# A minibinder against an IraD/Gp25-like domain

The surface this binder covers includes two strands of the target, the face of a nearby helix and a loop near the N-terminus. The target is an IraD/Gp25-like domain-containing protein from Paenibacillus. The 63-residue binder lays a strand between the two target strands, with a helix on either side of it in sequence.

Target sequence: MADSRWIHRAETEPVGELQRRAWSQAFQNSNIDLTAISLNVRGGVHVDYTDYMEHPIPLVSDRLLEVLTLYQPRLKRRAAVLTDRERMTQETYWAIHPPELANVLSPHTKRRMDGSLEQLVLRREMAEVPLFQLVDLRETVMIVNLALAESILRRDITGVRLVKLEQELTA

Starting binder: RKRREEESEEEEREEAARFLELEDNSVYKIKKFNTKEEQEINHRQFLEIIKIRNRLIKIVEKR

Predicted starting complex, target first:
């Protein structure tokens, strides 16, 4: 268990696909929702509350949200409260819903036989939106431009890695 | 001969400007990480970005 090289991130108890879909759909049909999402933290060794969590939906800390909103002030978000019943603690996060962009994948994008992405290639001229998500994929893909990426890297943001994506080189 | 050198320098600046434009249009996928060693990767990535941009900017702005 206690390999000091590993980050034992706080993880939530599982949430079903229907509930995740309902949360995502709510962002499209309402203003900023003041009703917080309540999540339970899985017990045990999961004590590292990093600035970014990928499941059950993208969650960001106040620190990371502040950076994102410098570039996208109208970023749709909803408060999320993570409760650890074993330790009797609560942590506040933000569930975010970046703008969805379609038709940004290059024809050179490669998929495995099960439909997962083997190689993600984007068209050269990306949208001007600093932070967006892709639609119609089996996995969540959130993308940032260089300016936002640099701002994230300049700070001591935990739990996030940025992977440079291939872009189609067109004439 | 000097005319050839001036044309070569102009081509270098144009190429550097083109690469700077491509670098400025770079995009990144957000991904969680699982180890403390990946924090070192983030720091190295930041330094690499800064070095590349600074080099290209100097070429474009050469006086």
């Amino acid at each position: 268990m206690a390999d000091s090289r590993w980050i034992h991130r706080a993880e939530t108890e599982p949430v079903g696909e229907l509930q995740r879909r309902a949360w995502s759909q709510a962002f499209q049909n309402s203003n900023i929702d003041l009703t917080a999402i309540s999540l339970n933290v899985r017990g045990g060794v999961h004590v590292d509350y990093t600035d970014y969590m990928e499941h059950p939906i993208p969650l960001v800390s106040d620190r990371l949200l502040e950076v994102l909103t410098l570039y996208q002030p109208r970023l749709k978000r909803r408060a999320a409260v993570l409760t650890d019943r074993e330790r009797m603690t609560q942590e506040t996060y933000w569930a975010i819903h970046p703008p969805e962009l379609a038709n940004v994948l290059s024809p050179h994008t490669k998929r495995r036989m099960d439909g997962s992405l083997e190689q993600l290639v984007l068209r050269r001229e990306m949208a001007e939106v600093p932070l967006f998500q892709l639609v119609d994929l089996r996995e969540t893909v959130m993308i940032v431009n260089l300016a936002l990426a640099e701002s994230i890297l300049r700070r001591d943001i935990t739990g996030v890695r940025l992977v440079k994506l291939e872009q189609e080189l067109t004439a | 001969r000097k005319r050839r050198e001036e044309e070569s320098e102009e081509e270098e600046r144009e190429e550097a400007a083109r690469f700077l434009e491509l670098e400025d249009n770079s995009v990144y996928k957000i991904k969680k990480f699982n180890t403390k060693e990946e924090q070192e990767i983030n720091h190295r990535q930041f330094l690499e970005i800064i070095k590349i941009r600074n080099r290209l900017i100097k070429i474009v702005e050469k006086r």

All structures and binding effects described here are computed predictions, not measurements. Each mutant is made from, and compared with, the best design so far, called the parent. Substitutions are always in the binder, and residues they contact are marked as the target's.

## The loop after the strand and the flanking helices

The first mutant is N34H. Loop residue N34 packs on target W6 and hydrogen-bonds to R9 and the backbone of I7. The prediction flags affinity as down, with no reliable pose. A ring may fit this turn less well than a small amide.

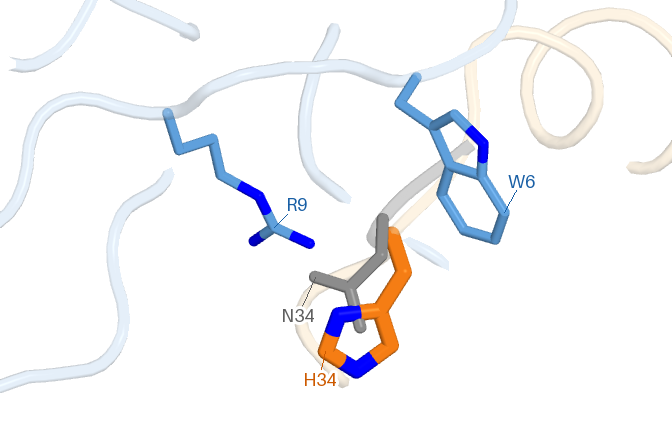
N34H near target W6 and R9, with the old side chain gray, the new one orange and target residues blue. These views use one predicted model apiece and draw its polar contacts as dashes; the text counts only contacts that most of the models share.

Next comes E23R/D24H/K36R/E37R. E23 forms a salt bridge with target K164, D24 grazes target L146, K36 bonds to the backbone of target S4 and R5, and E37 has no steady partner. Carrying these substitutions, the binder is expected to attach less firmly. Its placement becomes uncertain. R23 could repel target K164, but no single substitution can be blamed.

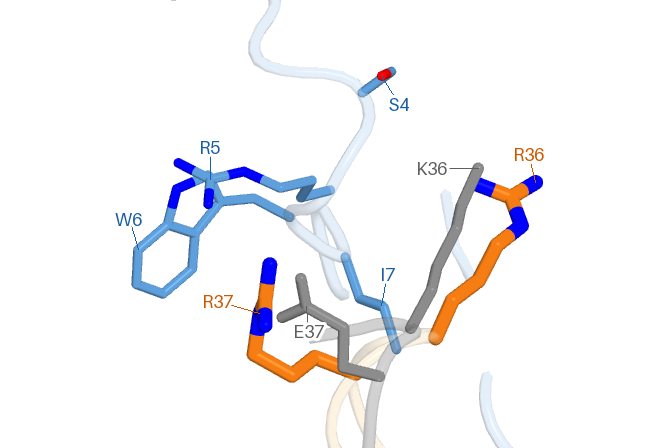
K36R/E37R laid onto the parent's pose, with target S4, R5, W6 and I7.

In L22F/Q45K, L22 starts against target R124, while Q45 touches target L153 and bonds to the L162 backbone. The computed annotation is affinity-neutral. F22 adds contact with target L169 and K45 loses its steady contacts, so gain and loss may cancel.

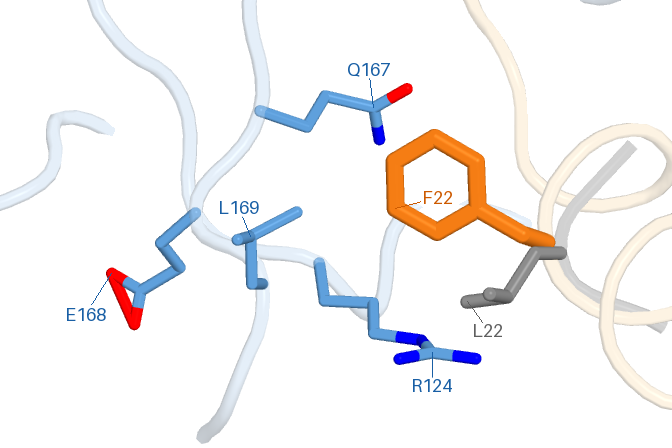
L22F with target R124, Q167, E168 and L169.

E23N/F33L/N34D/F46L replaces the bridge to target K164, the N34 turn and two rings: F33 on target I7 and G159 to R161, and F46 on target L153 and R154. Predicted affinity goes down. With no trustworthy pose, the four effects cannot be separated.

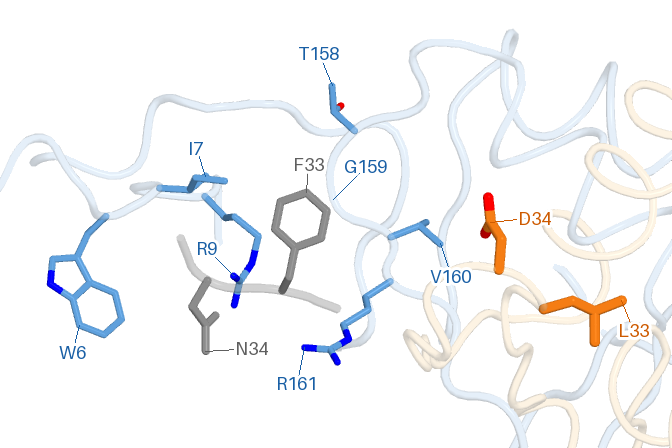
F33L/N34D laid onto the parent's pose, with target W6, I7, R9 and T158 to R161.

## The central strand and its neighbors

K31 pairs with the backbone of target R161 and rests on V163, while R53, in the second helix, just reaches target L146. When you put K31R/R53K into the binder, modelled affinity falls. No convincing pose emerges, and the contacts do not explain this for two charge-preserving swaps.

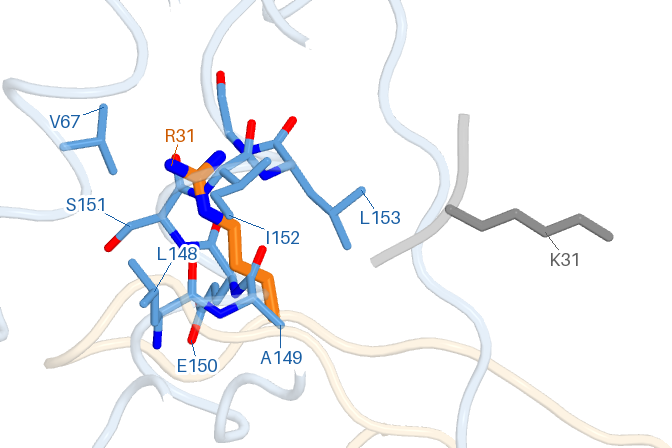
K31R laid onto the parent's pose, with target V67 and L148 to R154 drawn.

R13K/V27Q/K31R/F33P combines a residue without steady contacts, R13, with K31, F33 and V27, which packs on target I143, L165 and Q167. The predicted affinity flag is up, and this mutant becomes the parent. Q27 keeps the backbone pairing with target L165, packs on A127 and I143, and adds a hydrogen bond to the M126 backbone. R31 and P33 retain their predecessors' partners. The new bond and a proline-stiffened loop may both help, though neither is isolated. K31R is evidently tolerated in this setting.

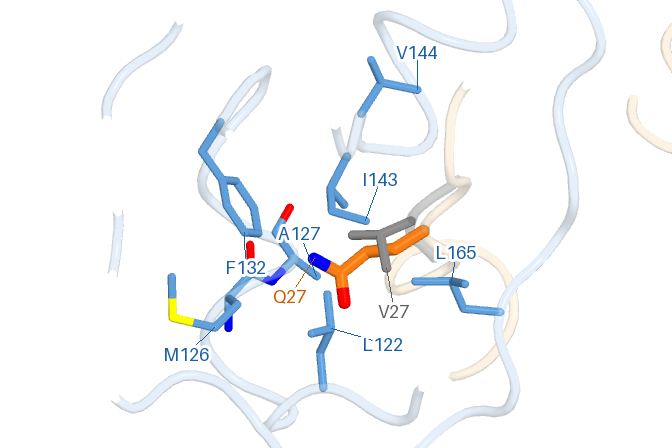
V27Q with target L122, M126, A127, F132, I143 and L165.

N34E/N42R changes N34, still against target W6 and I7, and N42, which touches target L153 and bonds to the V160 backbone. With this pair, the binder is expected to attach far less firmly. No pose is dependable. Both side chains become longer and charged, which may suit these backbone-lined sites poorly.

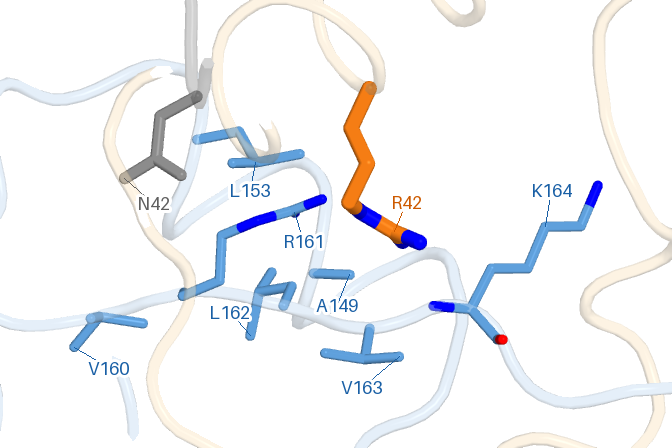
N42R laid onto the parent's pose, with target L153 and V160 to K164.

K29I alters a strand residue lying over target V141, V163 and L165. The prediction annotates it as affinity-enhancing, and it joins the parent. I29 packs on target V141, I143 and L165 and keeps the backbone pairing with V163. Nearby, R31 gains a salt bridge to target E139. Isoleucine favors strands and probably suits this greasy patch better than a charged lysine.

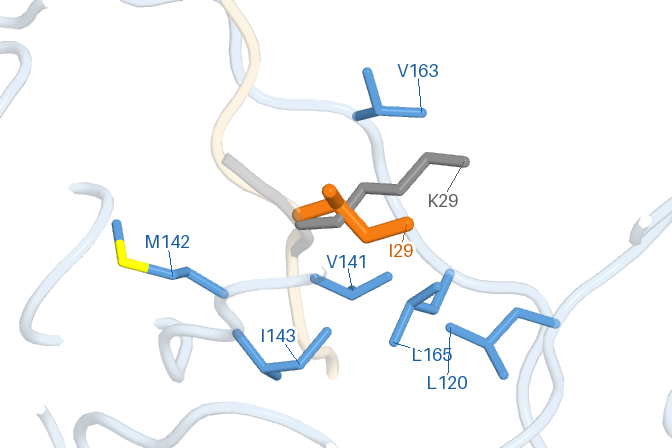
K29I with target L120, V141, I143, V163 and L165.

N25L/Y28W/P33Y/N42E spans the interface. N25 touches target A127 and Q167, and Y28 sits among target L146, A149 and L162 to K164. P33 lies on target I7 and G159 to R161, and N42 now bonds to the target L162 backbone. Predicted affinity for this mutant decreases. W28 keeps the tyrosine's partners, L25 reaches target R124, Y33 bonds to target G159, and E42 bridges to target R161. However, N25's bond is gone, as are those from binder Q39, N42 and H43 to the target backbone. Those losses may outweigh the gains.

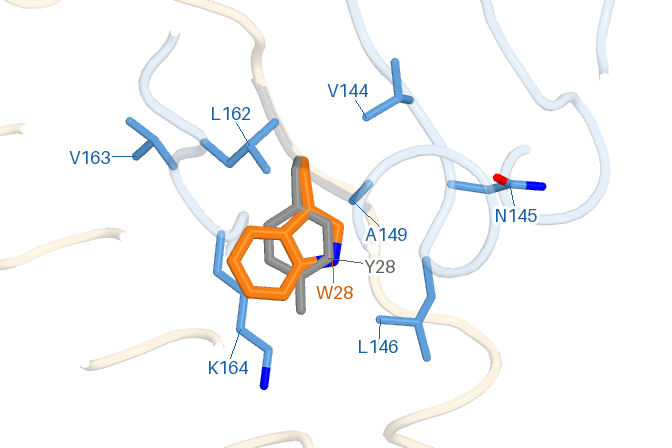
Y28W with target V144, L146, A149 and L162 to K164.

E23D/Y28H/I29V/I50M shortens the partner of target K164, shrinks both strand residues just discussed, and replaces I50, which rests on target E150. When these go in, computed affinity falls sharply. The binder has no clear placement. Reduced nonpolar packing along the strand is a plausible, unproven cause.

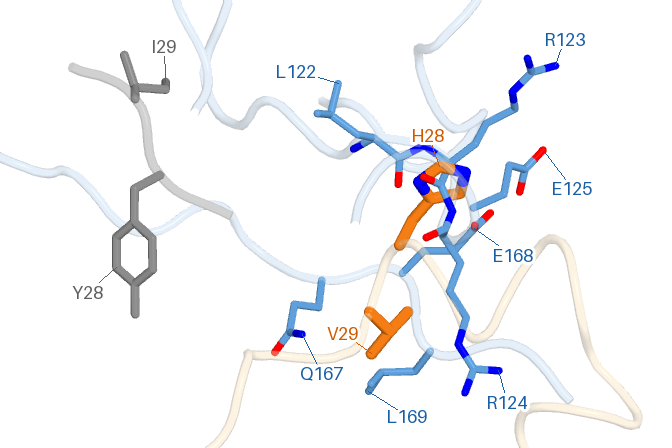
Y28H/I29V laid onto the parent's pose, with target L122 to E125 and Q167 to L169 drawn.

R31Y replaces the arginine that bridges to target E139 and bonds to the T140 backbone. The modelled affinity flag points down. Y31 keeps the strand pairing and packs on target R161 and V163, but makes neither polar contact, which probably explains the loss.

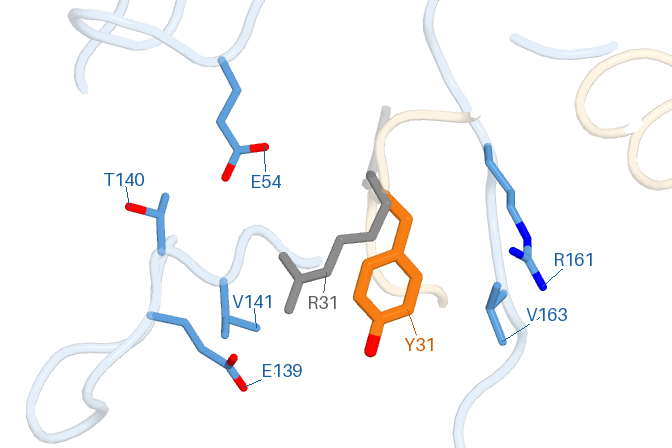
R31Y with target E139, T140, R161 and V163.

## Around the target helix

R53Y changes a residue resting on target L146. Carrying it, the binder is predicted to hold less firmly. Y53 touches both target L146 and E150, so more contact does not ensure improvement. Losing a positive charge near that glutamate may matter, although the parent has no steady salt bridge there.

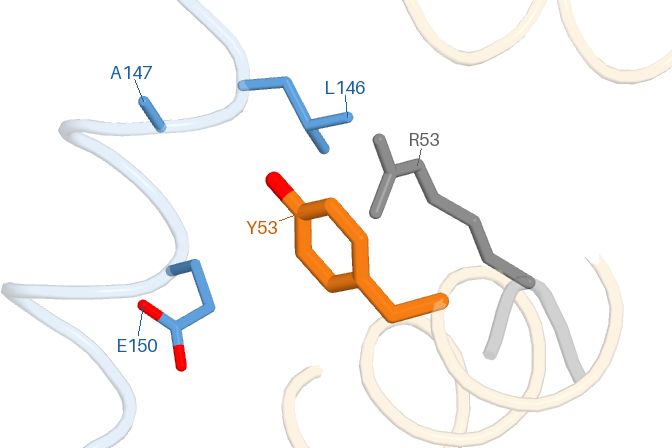
R53Y with target L146, A147 and E150.

E21D/Y28F shortens the acid paired with target R124 and removes the hydroxyl from the ring beside target L146 and A149. Its computed annotation is affinity-neutral, and the parent stays. D21 keeps the salt bridge, while F28 keeps the tyrosine's contacts and adds target N145. The ring seems to matter more than its hydroxyl.

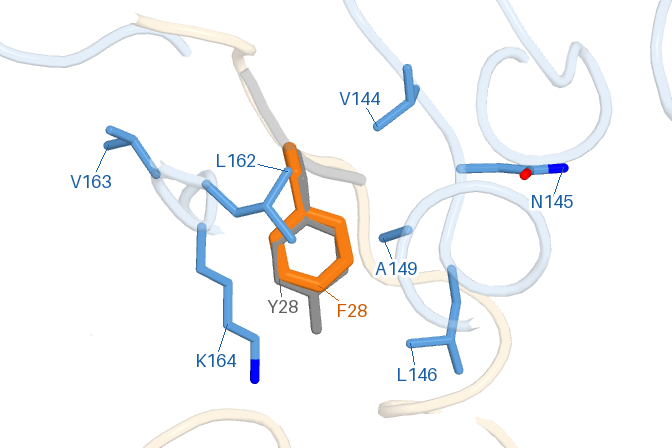
Y28F with target N145, L146, A149 and L162 to K164.

F46L acts on a ring that now contacts target L146, A149, E150, L153 and L162. Predicted affinity drops. L46 reaches only target L153 and R154, suggesting that leucine is too small to span this hydrophobic face.

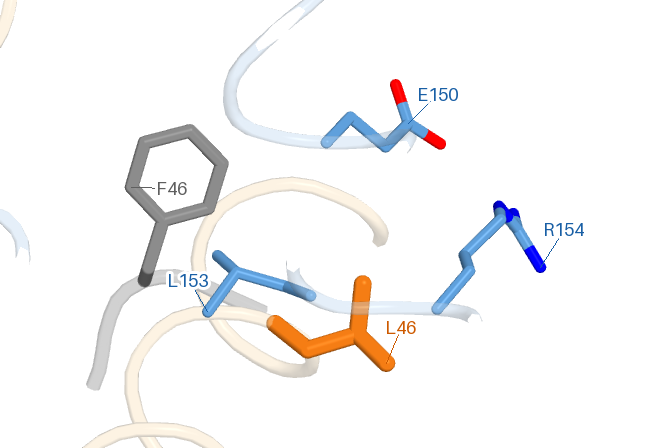
F46L with target E150, L153 and R154, the parent laid onto the mutant's pose.

## Along the strand and beyond its ends

L22 now makes a backbone hydrogen bond to target Q167, and R31 holds target E139. When you introduce L22V/R31M, modelled affinity falls steeply. The pose shifts: V22 only brushes target L169, and M31 moves onto target Y52, M142, V144 and V160, the site normally occupied by binder I30. Q27 takes over S26's bond to target L146. The strand appears to slip by one residue, perhaps because methionine can enter a nonpolar site that arginine avoids.

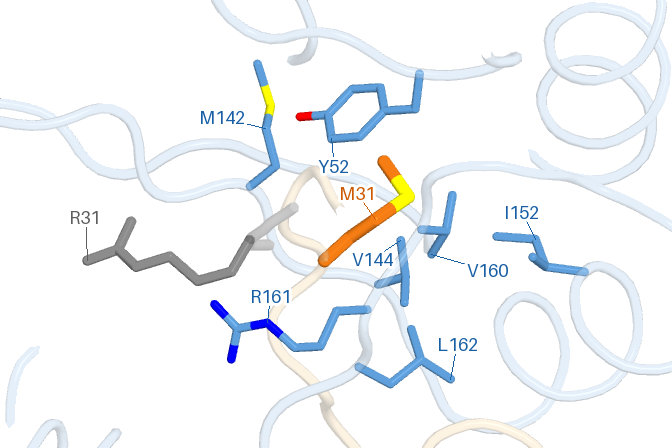
R31M with target Y52, M142, V144 and V160, the parent laid onto the mutant's pose.

E23S/S26A changes the acid bridging to target K164 and the serine whose backbone pairs with target L146. The prediction flags affinity as up, making this the new parent. S23 only grazes target L146, and A26 preserves the backbone bond. The contacts do not explain the gain, but the salt bridge appears dispensable here.

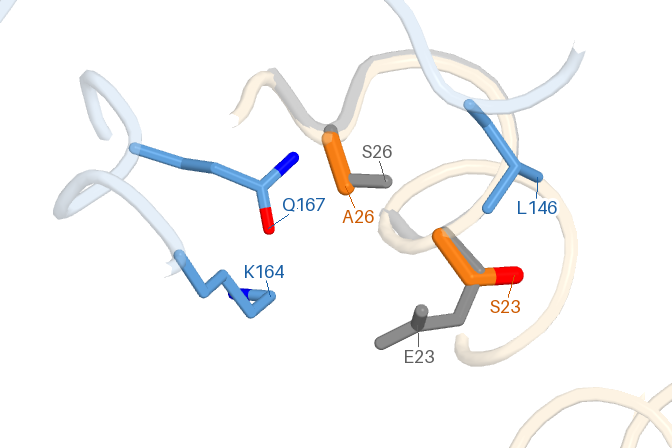
E23S/S26A with target L146, K164 and Q167.

Y28I replaces the ring lodged between target L146, A149 and L162 to K164. With it, the binder is expected to attach much less firmly. No reliable pose remains. Since phenylalanine and tryptophan both preserve these contacts, the site probably needs a broad aromatic surface that isoleucine lacks.

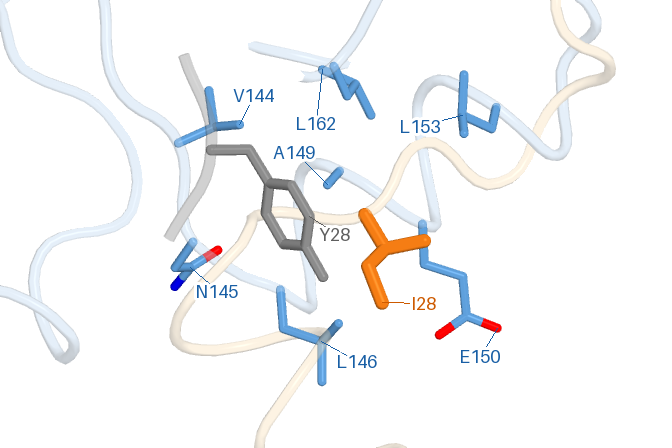
Y28I laid onto the parent's pose, with target V144, L146, A149 and L162.

K36M changes a residue at the start of the second helix that packs on target I7 and pairs with the R5 backbone. It is annotated as strongly affinity-reducing in the prediction. M36 loses both contacts and lies on target W6 instead. A disturbed hold on the N-terminal loop may contribute, though the contacts hardly explain so large an effect.

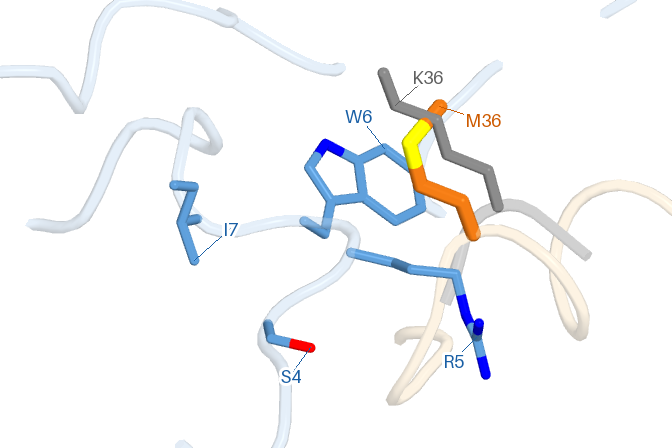
K36M with target S4, R5, W6 and I7.

Q27K/Y28F/K32D/E38D alters the Y28 ring and three polar residues. Q27 bonds to target M126, K32 lies between target R9 and E54, and E38 bridges to target R161. Predicted affinity goes far down, leaving no credible pose. D32 might have relieved repulsion from target R9, but could itself be repelled by E54. Y28F was tolerated earlier, so suspicion falls on the other three.

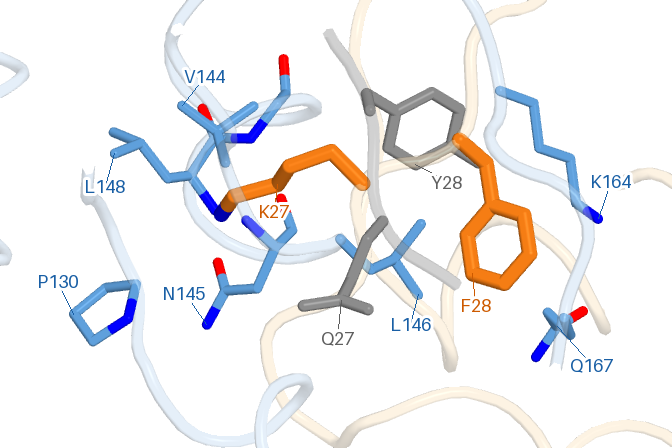
Q27K/Y28F laid onto the parent's pose, with target P130, V144, L146, A149, K164 and Q167.

## What the target wants

The best design carries R13K/E23S/S26A/V27Q/K29I/K31R/F33P. Its predicted binding is far better than the starting binder's, and its interface is modelled with confidence.

Final binder: RKRREEESEEEEKEEAARFLELSDNAQYIIRKPNTKEEQEINHRQFLEIIKIRNRLIKIVEKR

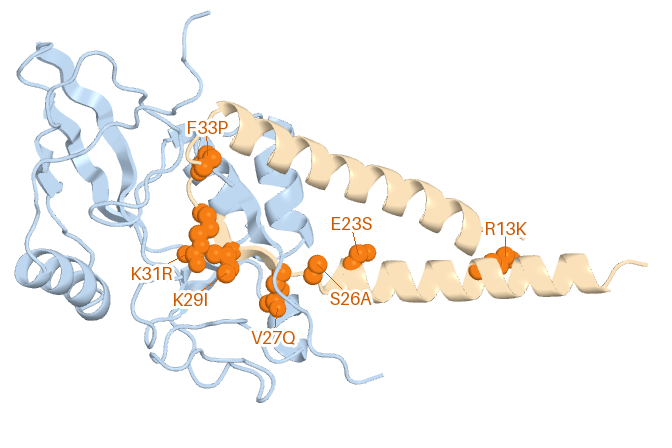
The final complex, with the target pale blue, the binder pale orange and side chains that differ from the start as orange spheres.

The predictions favor a strand, binder positions 27 to 31, that bonds by its backbone to both target strands. It does best with an aromatic ring at 28 beside target L146 and A149, isoleucine at 29 over target V141 and L165, and arginine at 31 reaching target E139. I30, never varied, fills the site by target Y52, V144 and V160. Glutamine at 27, proline at 33 and small residues at 23 and 26 belong to improved mutants, though their individual contributions are unknown.

Beyond the strand, the predictions favor keeping N34 and K36 against the target's N-terminal loop, and the large ring of F46 and the arginine at 53 against its helix. They argue against shrinking 28 or 46 to an aliphatic side chain, removing the charge at 31 or 36, and giving up hydrogen bonds to the target backbone in exchange for extra side-chain contact.